Target, the ferrous iron transporter FeoA-like domain-containing protein from Methanocorpusculum: MQNASVRLCDIPAGRSASVLGFIDGTNFGFRSRLLELGLTRGCRVRVTGCAPLGDPMMISVRGCQLAIRKDDAADICVAAV

Starting binder, a nanobody numbered sequentially along its chain: DVQLVESGGGSVQAGGSLRLSCAASGRTLSRYFFAWFRQAPGKEREFVVAISWSGGYTSYADSVKGRFTISVDNAKDTVYLQMNSLKPEDTAVYYCAASRFMTANASAYDYWGLGTQVTVSS

Backbone model:
């Protein structure tokens, strides 16, 4: 499948991805908070950077900037754009 | 599953300094970003600054850059906010908050302290 599912943590800075969902076992509170911030299925997320040590990564969602740990970003399934 | 207790607030004249502490307890503190927000009477809660638990990543509101410094002491599980060159506009209740992501949006933070009052007089 050309759109093989990858994780948000695997998307390099400067690239975008579309949210597909979350892996099984994702922390309920974390998932709920992400959904409230608009990380819903089909949402475009742009990876805007990464801290010098490679973690956290910075993303833009609906014009809002936020930082997220790569371990947490690994729970988010995406399609590269 | 994180508890936050602020301390160090008080009254100071403009140009003065204060250091706030946020004592954190709970499991997996290393997975959280910690932030200070403030709220003046009649105003919305405003983002001040945030830091990763490791201390390696910070983000400051423009209004406090160069005057405030955030830090973490992992041995004491405490987040500090050093506030220098204080102005009357900095008068507010200061809240410590924690979240799995760092953002200026207060609604994204899961855990909050009860706040500590900072009063800066002319």
């Amino acid at each position: 499948m050309q759109n093989a599912s990858v994780r948000l943590c695997d998307i390099p800075a400067g690239r975008s991805a579309s949210v597909l969902g979350f892996i099984d076992g994702t922390n309920f509170g974390f998932r709920s908070r992400l959904l409230e911030l608009g990380l819903t299925r089909g949402c475009r997320v742009r990876v805007t950077g990464c801290a010098p040590l490679g973690d956290p990564m910075m993303i833009s969602v609906r014009g809002c900037q936020l930082a997220i740990r790569k371990d947490d970003a690994a729970d988010i399934c995406v399609a590269a754009v | 599953d994180v508890q936050l207790v602020e301390s160090g607030g008080g009254s100071v004249q403009a140009g003065g300094s204060l250091r706030l502490s946020c004592a954190a307890s709970g499991r997996t503190l290393s997975r959280y970003f910690f932030a200070w927000f403030r709220q003046a009477p009649g105003k919305e809660r405003e983002f001040v600054v945030a830091i990763s638990w490791s201390g390696g990543y910070t983000s400051y509101a423009d209004s406090v850059k160069g005057r405030f410094t955030i830090s973490v002491d992992n041995a004491k599980d405490t987040v500090y906010l050093q506030m220098n060159s204080l102005k009357p506009e900095d008068t507010a209740v200061y809240y410590c908050a924690a979240s799995r992501f760092m953002t200026a949006n207060a609604s994204a933070y899961d855990y909050w302290g009860l706040g500590t009052q900072v009063t800066v007089s002319s």

All structures and outcomes described here are computed predictions, plausible but not verified by measurement.

## Variant 1: p.Ser107Thr

Ser107, in the binder's CDR3, hydrogen-bonded through its backbone to Arg33 on a target helix. The p.Ser107Thr variant, set against the starting design, was predicted to be an equivalent binder. Threonine kept the bond, probably because a main-chain interaction depends little on the side chain. The starting design remained the best design so far.

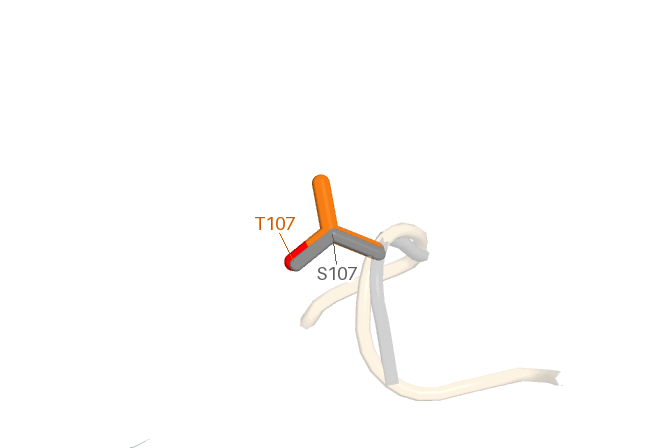
Close-up of p.Ser107Thr, with the old side chain gray and the new one orange; target residues, blue in these views, are too distant to appear here. Only one of the repeated predictions is pictured each time, with dashes for its possible hydrogen bonds; some don't hold up in repeat predictions, and the text doesn't count them.

## Variant 2: p.Ser107Asn

The same serine, with its backbone bond to target Arg33, next became asparagine. This was likely on par with the best design so far and was not kept. The bond persisted, and binder Thr103 picked up a contact with target Leu66. The amide side chain found no partner, which may explain the indifference.

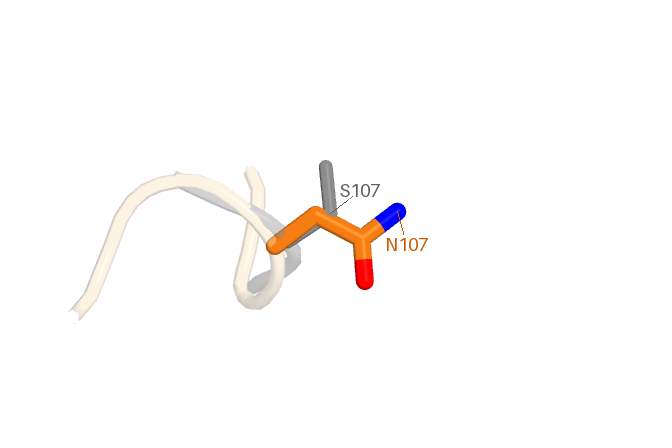
Close-up of p.Ser107Asn, with no target residue near enough to be drawn.

## Variant 3: p.Asp110Ala

Binder Asp110, also in CDR3, formed a salt bridge with target Arg33. When p.Asp110Ala was made, predicted binding stayed put, and aspartate was retained. Alanine hardly reached Arg33, while binder Thr103 gained a hydrogen bond to the backbone of target Gln65 and packing against Leu66. Either these compensated, or the bridge was worth little, as is common for ion pairs competing with water.

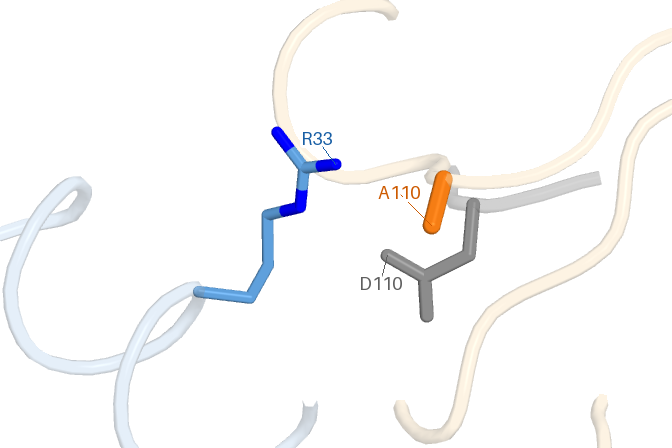
Close-up of p.Asp110Ala with target Arg33.

## Variant 4: p.Phe33Leu and p.Met102Val

Binder Phe33, in CDR1, lay against target Pro56, Ala67, Ile68 and Arg69, while Met102, in CDR3, shared a backbone-to-backbone hydrogen bond with Ala67 on a target strand. In silico, p.Phe33Leu with p.Met102Val lowered affinity, and the pair was dropped.

Val102 preserved the backbone bond, but Leu33 reached only Arg69. Binder Tyr57 lost target Met58, while Phe101 and Thr103 gained Leu66. The reduced packing at position 33 was a plausible cause, although this variant could not separate the substitutions.

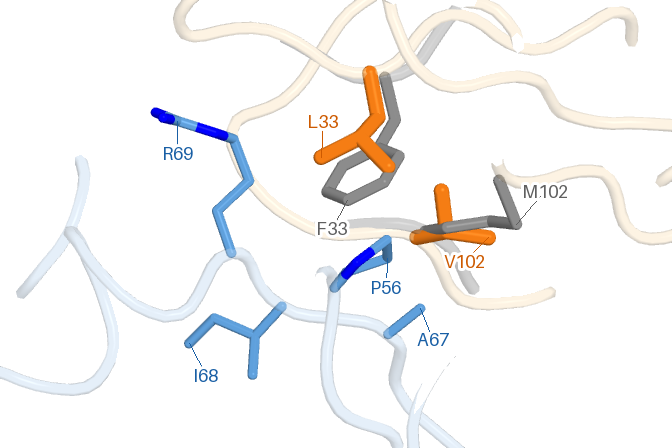
Close-up of p.Phe33Leu and p.Met102Val with target Pro56, Ala67, Ile68 and Arg69.

## Variant 5: p.Arg100Gly

Arg100, in the binder's CDR3, packed against target Phe30 and made a salt bridge with Asp72. With p.Arg100Gly, modelled affinity worsened, so arginine stayed. Glycine lost Phe30 and only grazed Asp72. Removing the side chain took away packing and charge together and may have loosened the loop, any of which could have contributed.

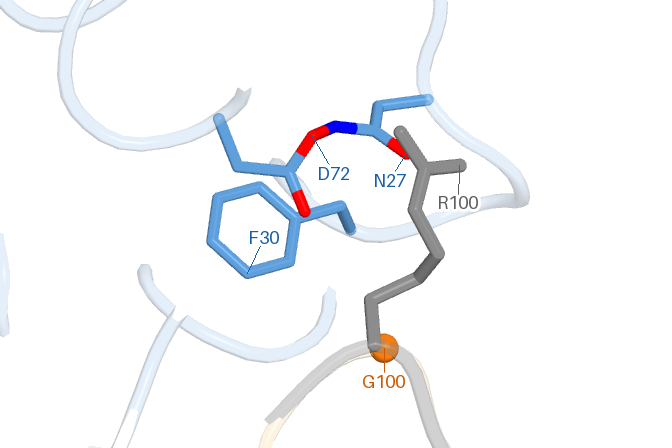
Close-up of p.Arg100Gly with target Asn27, Phe30 and Asp72.

## Variant 6: p.Arg100Tyr

Tyrosine then replaced the arginine that touched target Phe30 and Asp72. As for p.Arg100Tyr, the binder ended up binding about as well as before in the model, and it was not adopted.

Tyr100 packed on target Gly29 and Phe30 and hydrogen-bonded to Asn27. Binder Arg31 also gained Asn27, while Tyr57 lost Ala67. Taken with glycine, this suggested that the salt bridge was replaceable if a large side chain still covered Phe30 and found a polar partner.

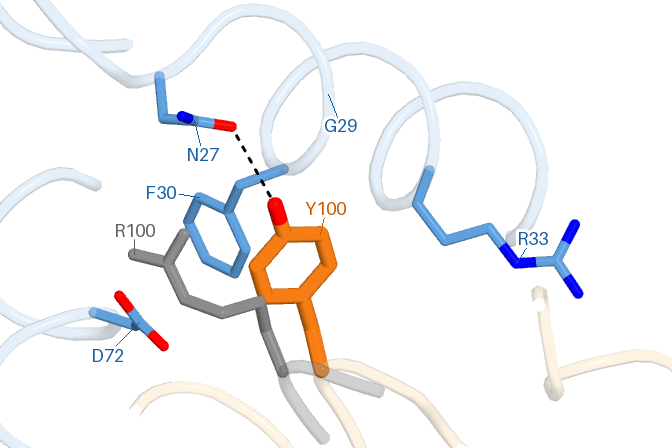
Close-up of p.Arg100Tyr with target Asn27, Gly29, Phe30, Arg33 and Asp72.

## Variant 7: p.Phe33Leu

Here leucine alone replaced binder Phe33, the ring resting on target Pro56 and Ala67 through Arg69. The p.Phe33Leu variant was predicted to be a far weaker binder than the best design so far and was discarded. The model could not place it reliably on the target. Leucine is hydrophobic, but probably lacked the broad, flat face needed here. Why it fared less badly alongside p.Met102Val was not evident from the contacts.

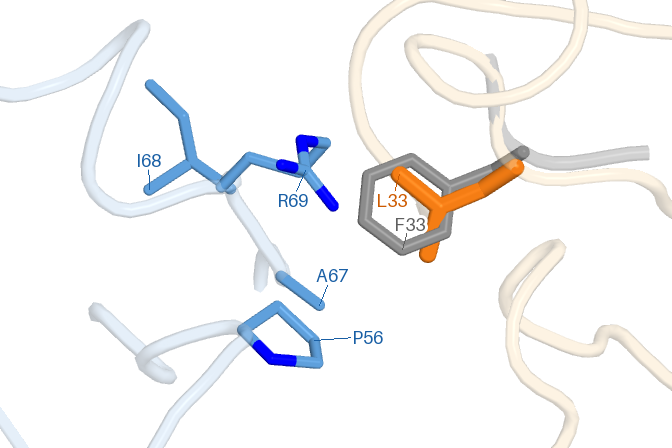
Close-up of p.Phe33Leu with target Pro56, Ala67, Ile68 and Arg69.

## Variant 8: p.Ser107Tyr

Binder Ser107, held to target Arg33 by its backbone, was exchanged for the much larger tyrosine. The result was likely on par with the best design so far, so serine stayed. Tyr107 kept the backbone bond and both packed against and hydrogen-bonded to target Glu36. Additional contacts need not pay: these perhaps only replaced the glutamate's interactions with water.

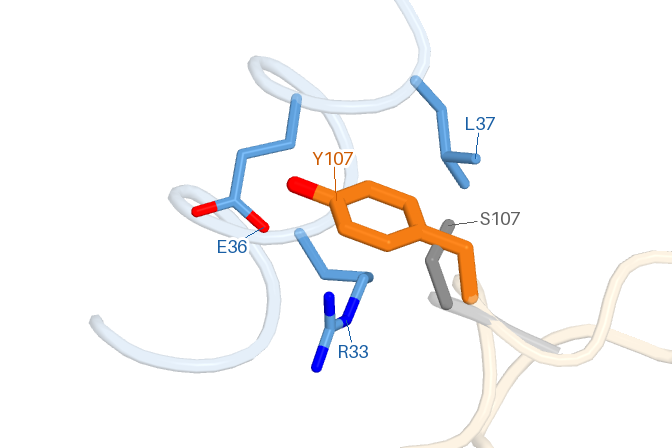
Close-up of p.Ser107Tyr with target Arg33, Glu36 and Leu37.

## Variant 9: p.Phe33Ile

Isoleucine took the place of binder Phe33, which covered target Pro56, Ala67, Ile68 and Arg69. Once p.Phe33Ile was made, predicted binding went down sharply, and the variant was set aside. No trustworthy bound structure emerged. A second aliphatic side chain had thus fallen short, suggesting that size and shape mattered beyond hydrophobicity.

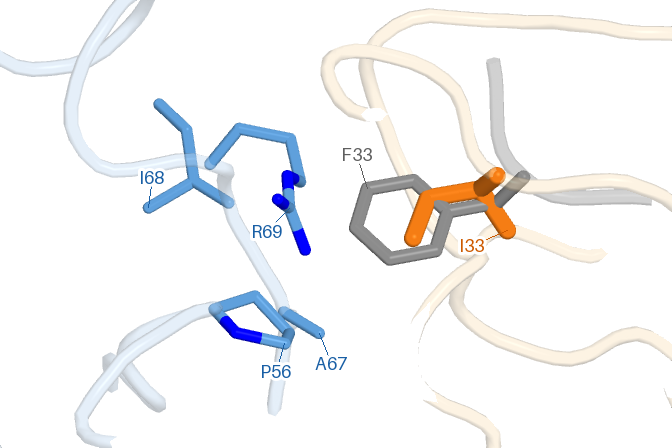
Close-up of p.Phe33Ile with target Pro56, Ala67, Ile68 and Arg69.

## Variant 10: p.Phe33Ser

The same phenylalanine, spanning target Pro56 and Ala67 through Arg69, became a small, polar serine. In silico, p.Phe33Ser greatly lowered affinity, and phenylalanine was retained. The binding mode was again uncertain. What serine, leucine and isoleucine all lacked was a large ring, which presumably anchored CDR1 to this patch.

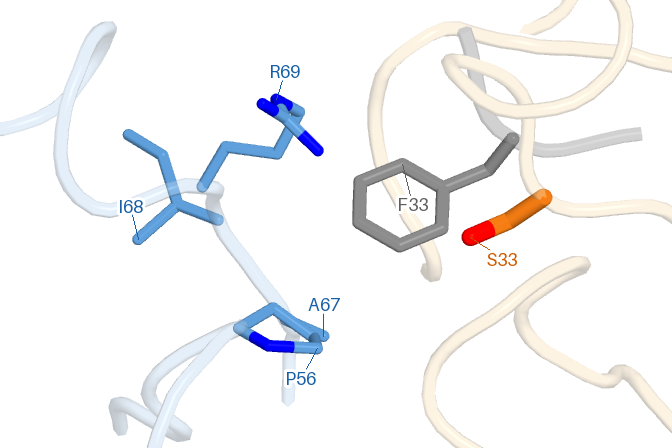
Close-up of p.Phe33Ser with target Pro56, Ala67, Ile68 and Arg69.

## Variant 11: p.Ala108Leu

Ala108, in the binder's CDR3, only brushed the helical target residues Arg33 and Leu37. With p.Ala108Leu, predicted affinity improved greatly, and this became the best design so far.

Leu108 packed against both residues, probably filling space that alanine had left open beside Leu37 and the aliphatic stem of Arg33. The surroundings shifted too: binder Phe101 traded target Leu37 for Leu66, Thr103 gained Leu66, and Arg100 gained Asn27. Tyr57 lost Met58 and Ala67.

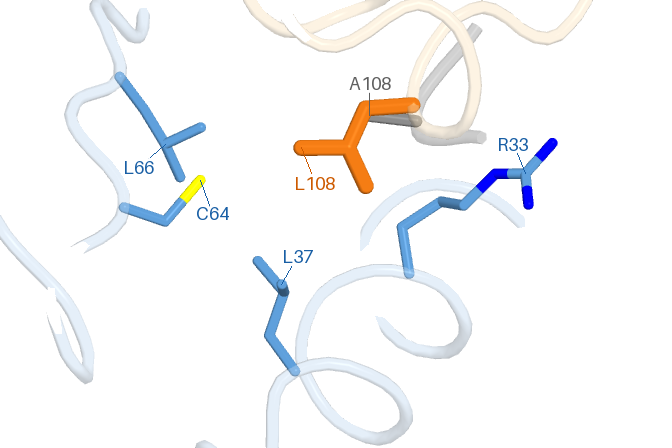
Close-up of p.Ala108Leu with target Arg33, Leu37, Cys64 and Leu66.

## Variant 12: p.Tyr57Arg

In the Leu108 design, Tyr57 of CDR2 rested on the target loop residues Ala51 and Pro56. As for p.Tyr57Arg, the binder ended up binding far worse in the model, and tyrosine stayed. Arg57 kept Pro56 and exchanged Ala51 for Met58. The likely problem was a positive charge set against nonpolar residues with no acidic partner.

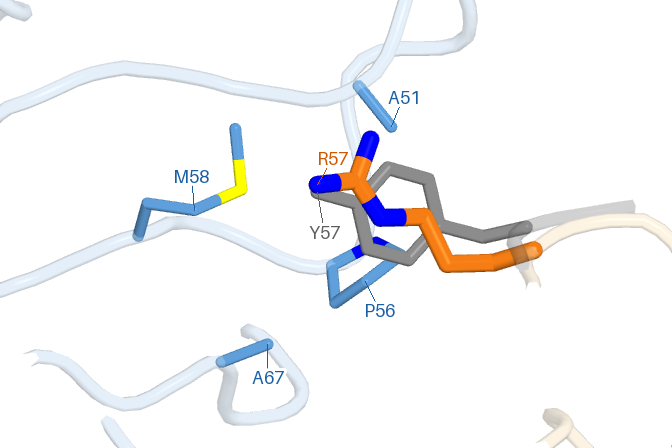
Close-up of p.Tyr57Arg with target Ala51, Pro56, Met58 and Ala67.

## Variant 13: p.Arg100Tyr

Tyrosine at binder position 100 was tried again with Leu108 present, where arginine packed on target Asn27 and Phe30 and paired with Asp72. The p.Arg100Tyr variant was predicted to be an equivalent binder and was not carried forward. Tyr100 again hydrogen-bonded to Asn27 and lay on Gly29 and Phe30, while binder Arg31 gained packing on target Arg69. The ring's contacts apparently offset the lost salt bridge in both backgrounds.

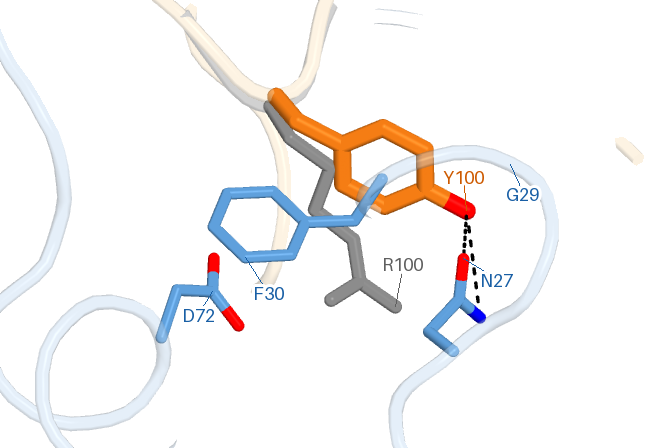
Close-up of p.Arg100Tyr with target Asn27, Gly29, Phe30 and Asp72.

## Variant 14: p.Leu108Ile

Binder Leu108, packed against target Arg33 and Leu37, was replaced by its isomer. This was likely a poorer binder than the best design so far, so leucine stayed.

Ile108 kept Leu37, but packed on Glu36 in place of Arg33, which it now held by a backbone hydrogen bond. Binder Arg100 lost target Asn27 and Thr103 lost Leu66, although Tyr57 gained Met58, Phe101 gained Leu37 and Met102 packed on Ala67. Branching nearer the backbone may have seated the loop less favorably.

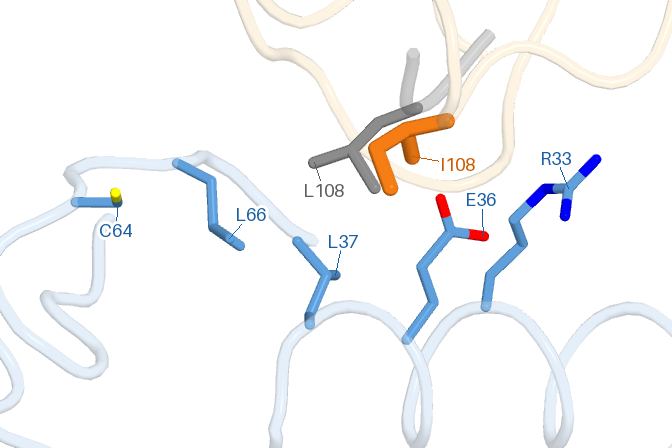
Close-up of p.Leu108Ile with target Arg33, Glu36, Leu37, Cys64 and Leu66.

## Variant 15: p.Tyr57Leu and p.Leu108Ile

This variant altered binder Tyr57, on target Ala51 and Pro56, together with Leu108, on Arg33 and Leu37. When p.Tyr57Leu and p.Leu108Ile were combined, predicted binding stayed put, and neither was adopted.

Leu57 packed on Pro56 and Met58. Ile108 kept its backbone bond and touched Arg33 as well as Glu36 and Leu37. Binder Ser107 hydrogen-bonded to Glu36, while Phe101 and Thr103 lost Leu66. Since isoleucine alone was unfavorable, Leu57 may have compensated, though it was never tested singly. It touched the same residues as Arg57 had, supporting charge as arginine's problem.

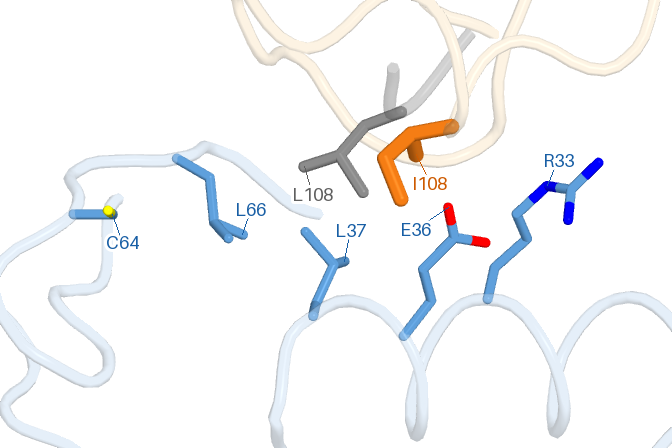
Close-up of p.Leu108Ile with target Arg33, Glu36, Leu37, Cys64 and Leu66.

## Variant 16: p.Ser99Ala and p.Thr103Ile

In the binder's CDR3, Ser99 had no lasting target contact and Thr103 packed on target Leu66. In silico, p.Ser99Ala with p.Thr103Ile raised affinity, and both joined Leu108 in the best design so far.

Ala99 still made no steady contact, whereas Ile103 bridged target Leu37 and Leu66. Binder Tyr57 regained Met58 and Ala67. A fully nonpolar side chain between two leucines offered a plausible explanation, but Ala99 could have helped shape the loop, so neither substitution could take sole credit.

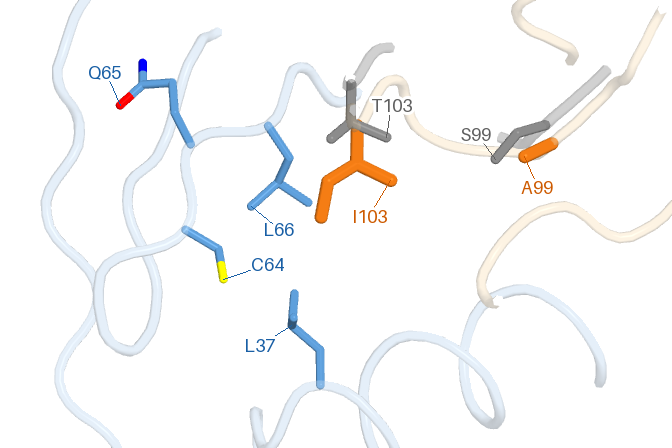
Close-up of p.Thr103Ile and p.Ser99Ala with target Leu37, Cys64, Gln65 and Leu66.

## Variant 17: p.Asn105Ile

Binder Asn105, further along CDR3, had no persistent contact with the target. With p.Asn105Ile, computed affinity improved, and the substitution was added to the best design so far. Ile105 only grazed Cys64 on a target strand, so the contacts did not explain the gain. An effect on loop conformation was possible.

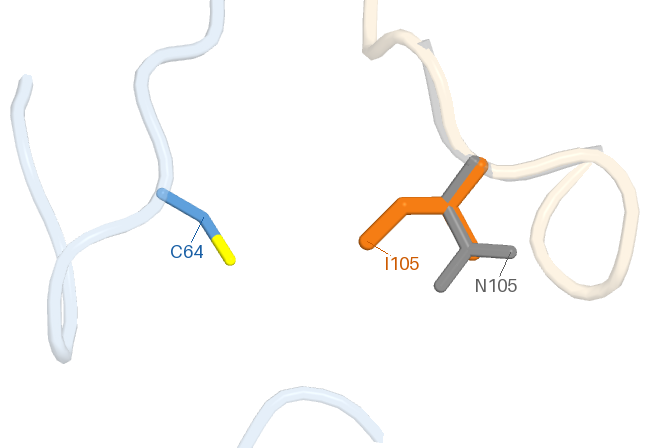
Close-up of p.Asn105Ile with target Cys64.

## Variant 18: p.Arg31Leu

Arg31, in the binder's CDR1, formed a salt bridge with target Asp72 and packed against Arg69, bringing like charges close. As for p.Arg31Leu, the binder ended up with about the same predicted binding, and arginine was kept. Leu31 still packed on Arg69, but the bridge was gone and binder Arg100 now lay near Arg69. Losing an attraction and a repulsion together may have roughly cancelled out.

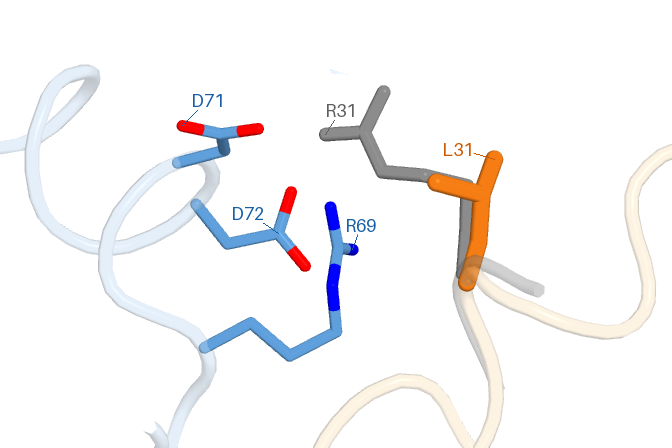
Close-up of p.Arg31Leu with target Arg69, Asp71 and Asp72.

## The final design and the target's preferences

The best design overall came from variant 17 and carried p.Ser99Ala, p.Thr103Ile, p.Asn105Ile and p.Ala108Leu. It was predicted to bind far better than the starting design, with a confidently modelled interface.

Final sequence: DVQLVESGGGSVQAGGSLRLSCAASGRTLSRYFFAWFRQAPGKEREFVVAISWSGGYTSYADSVKGRFTISVDNAKDTVYLQMNSLKPEDTAVYYCAAARFMIAIASLYDYWGLGTQVTVSS

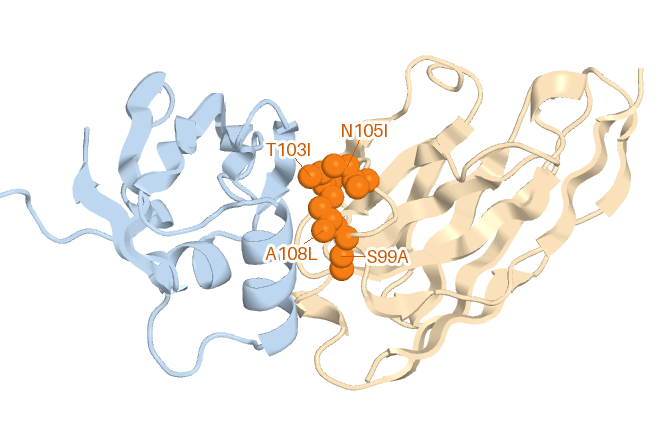
The whole final complex, with the target pale blue, the binder pale orange and side chains that differ from the start shown as orange spheres.

The predictions favored nonpolar packing from CDR3 across the target's Arg33, Leu37 and Leu66. Leucine at binder position 108 gave the largest gain. Ile103, introduced with Ala99, and Ile105 were also favored. Binder Phe101, on target Phe30, Arg33, Leu34 and Leu66, was never varied, while position 102 supplied a backbone bond to Ala67.

Elsewhere, the predictions favored phenylalanine at binder position 33, over target Pro56 and Ala67 through Arg69, and an uncharged, hydrophobic side chain at 57, over Pro56 and Met58. Position 100 suited a large residue, arginine or tyrosine, against target Phe30. Position 107 was permissive, and the salt bridges from binder Arg31, Arg100 and Asp110 each appeared replaceable.

The changes to avoid, by these predictions, were a smaller, nonaromatic residue at binder position 33, arginine at 57, glycine at 100, and a return to alanine or a lone switch to isoleucine at 108.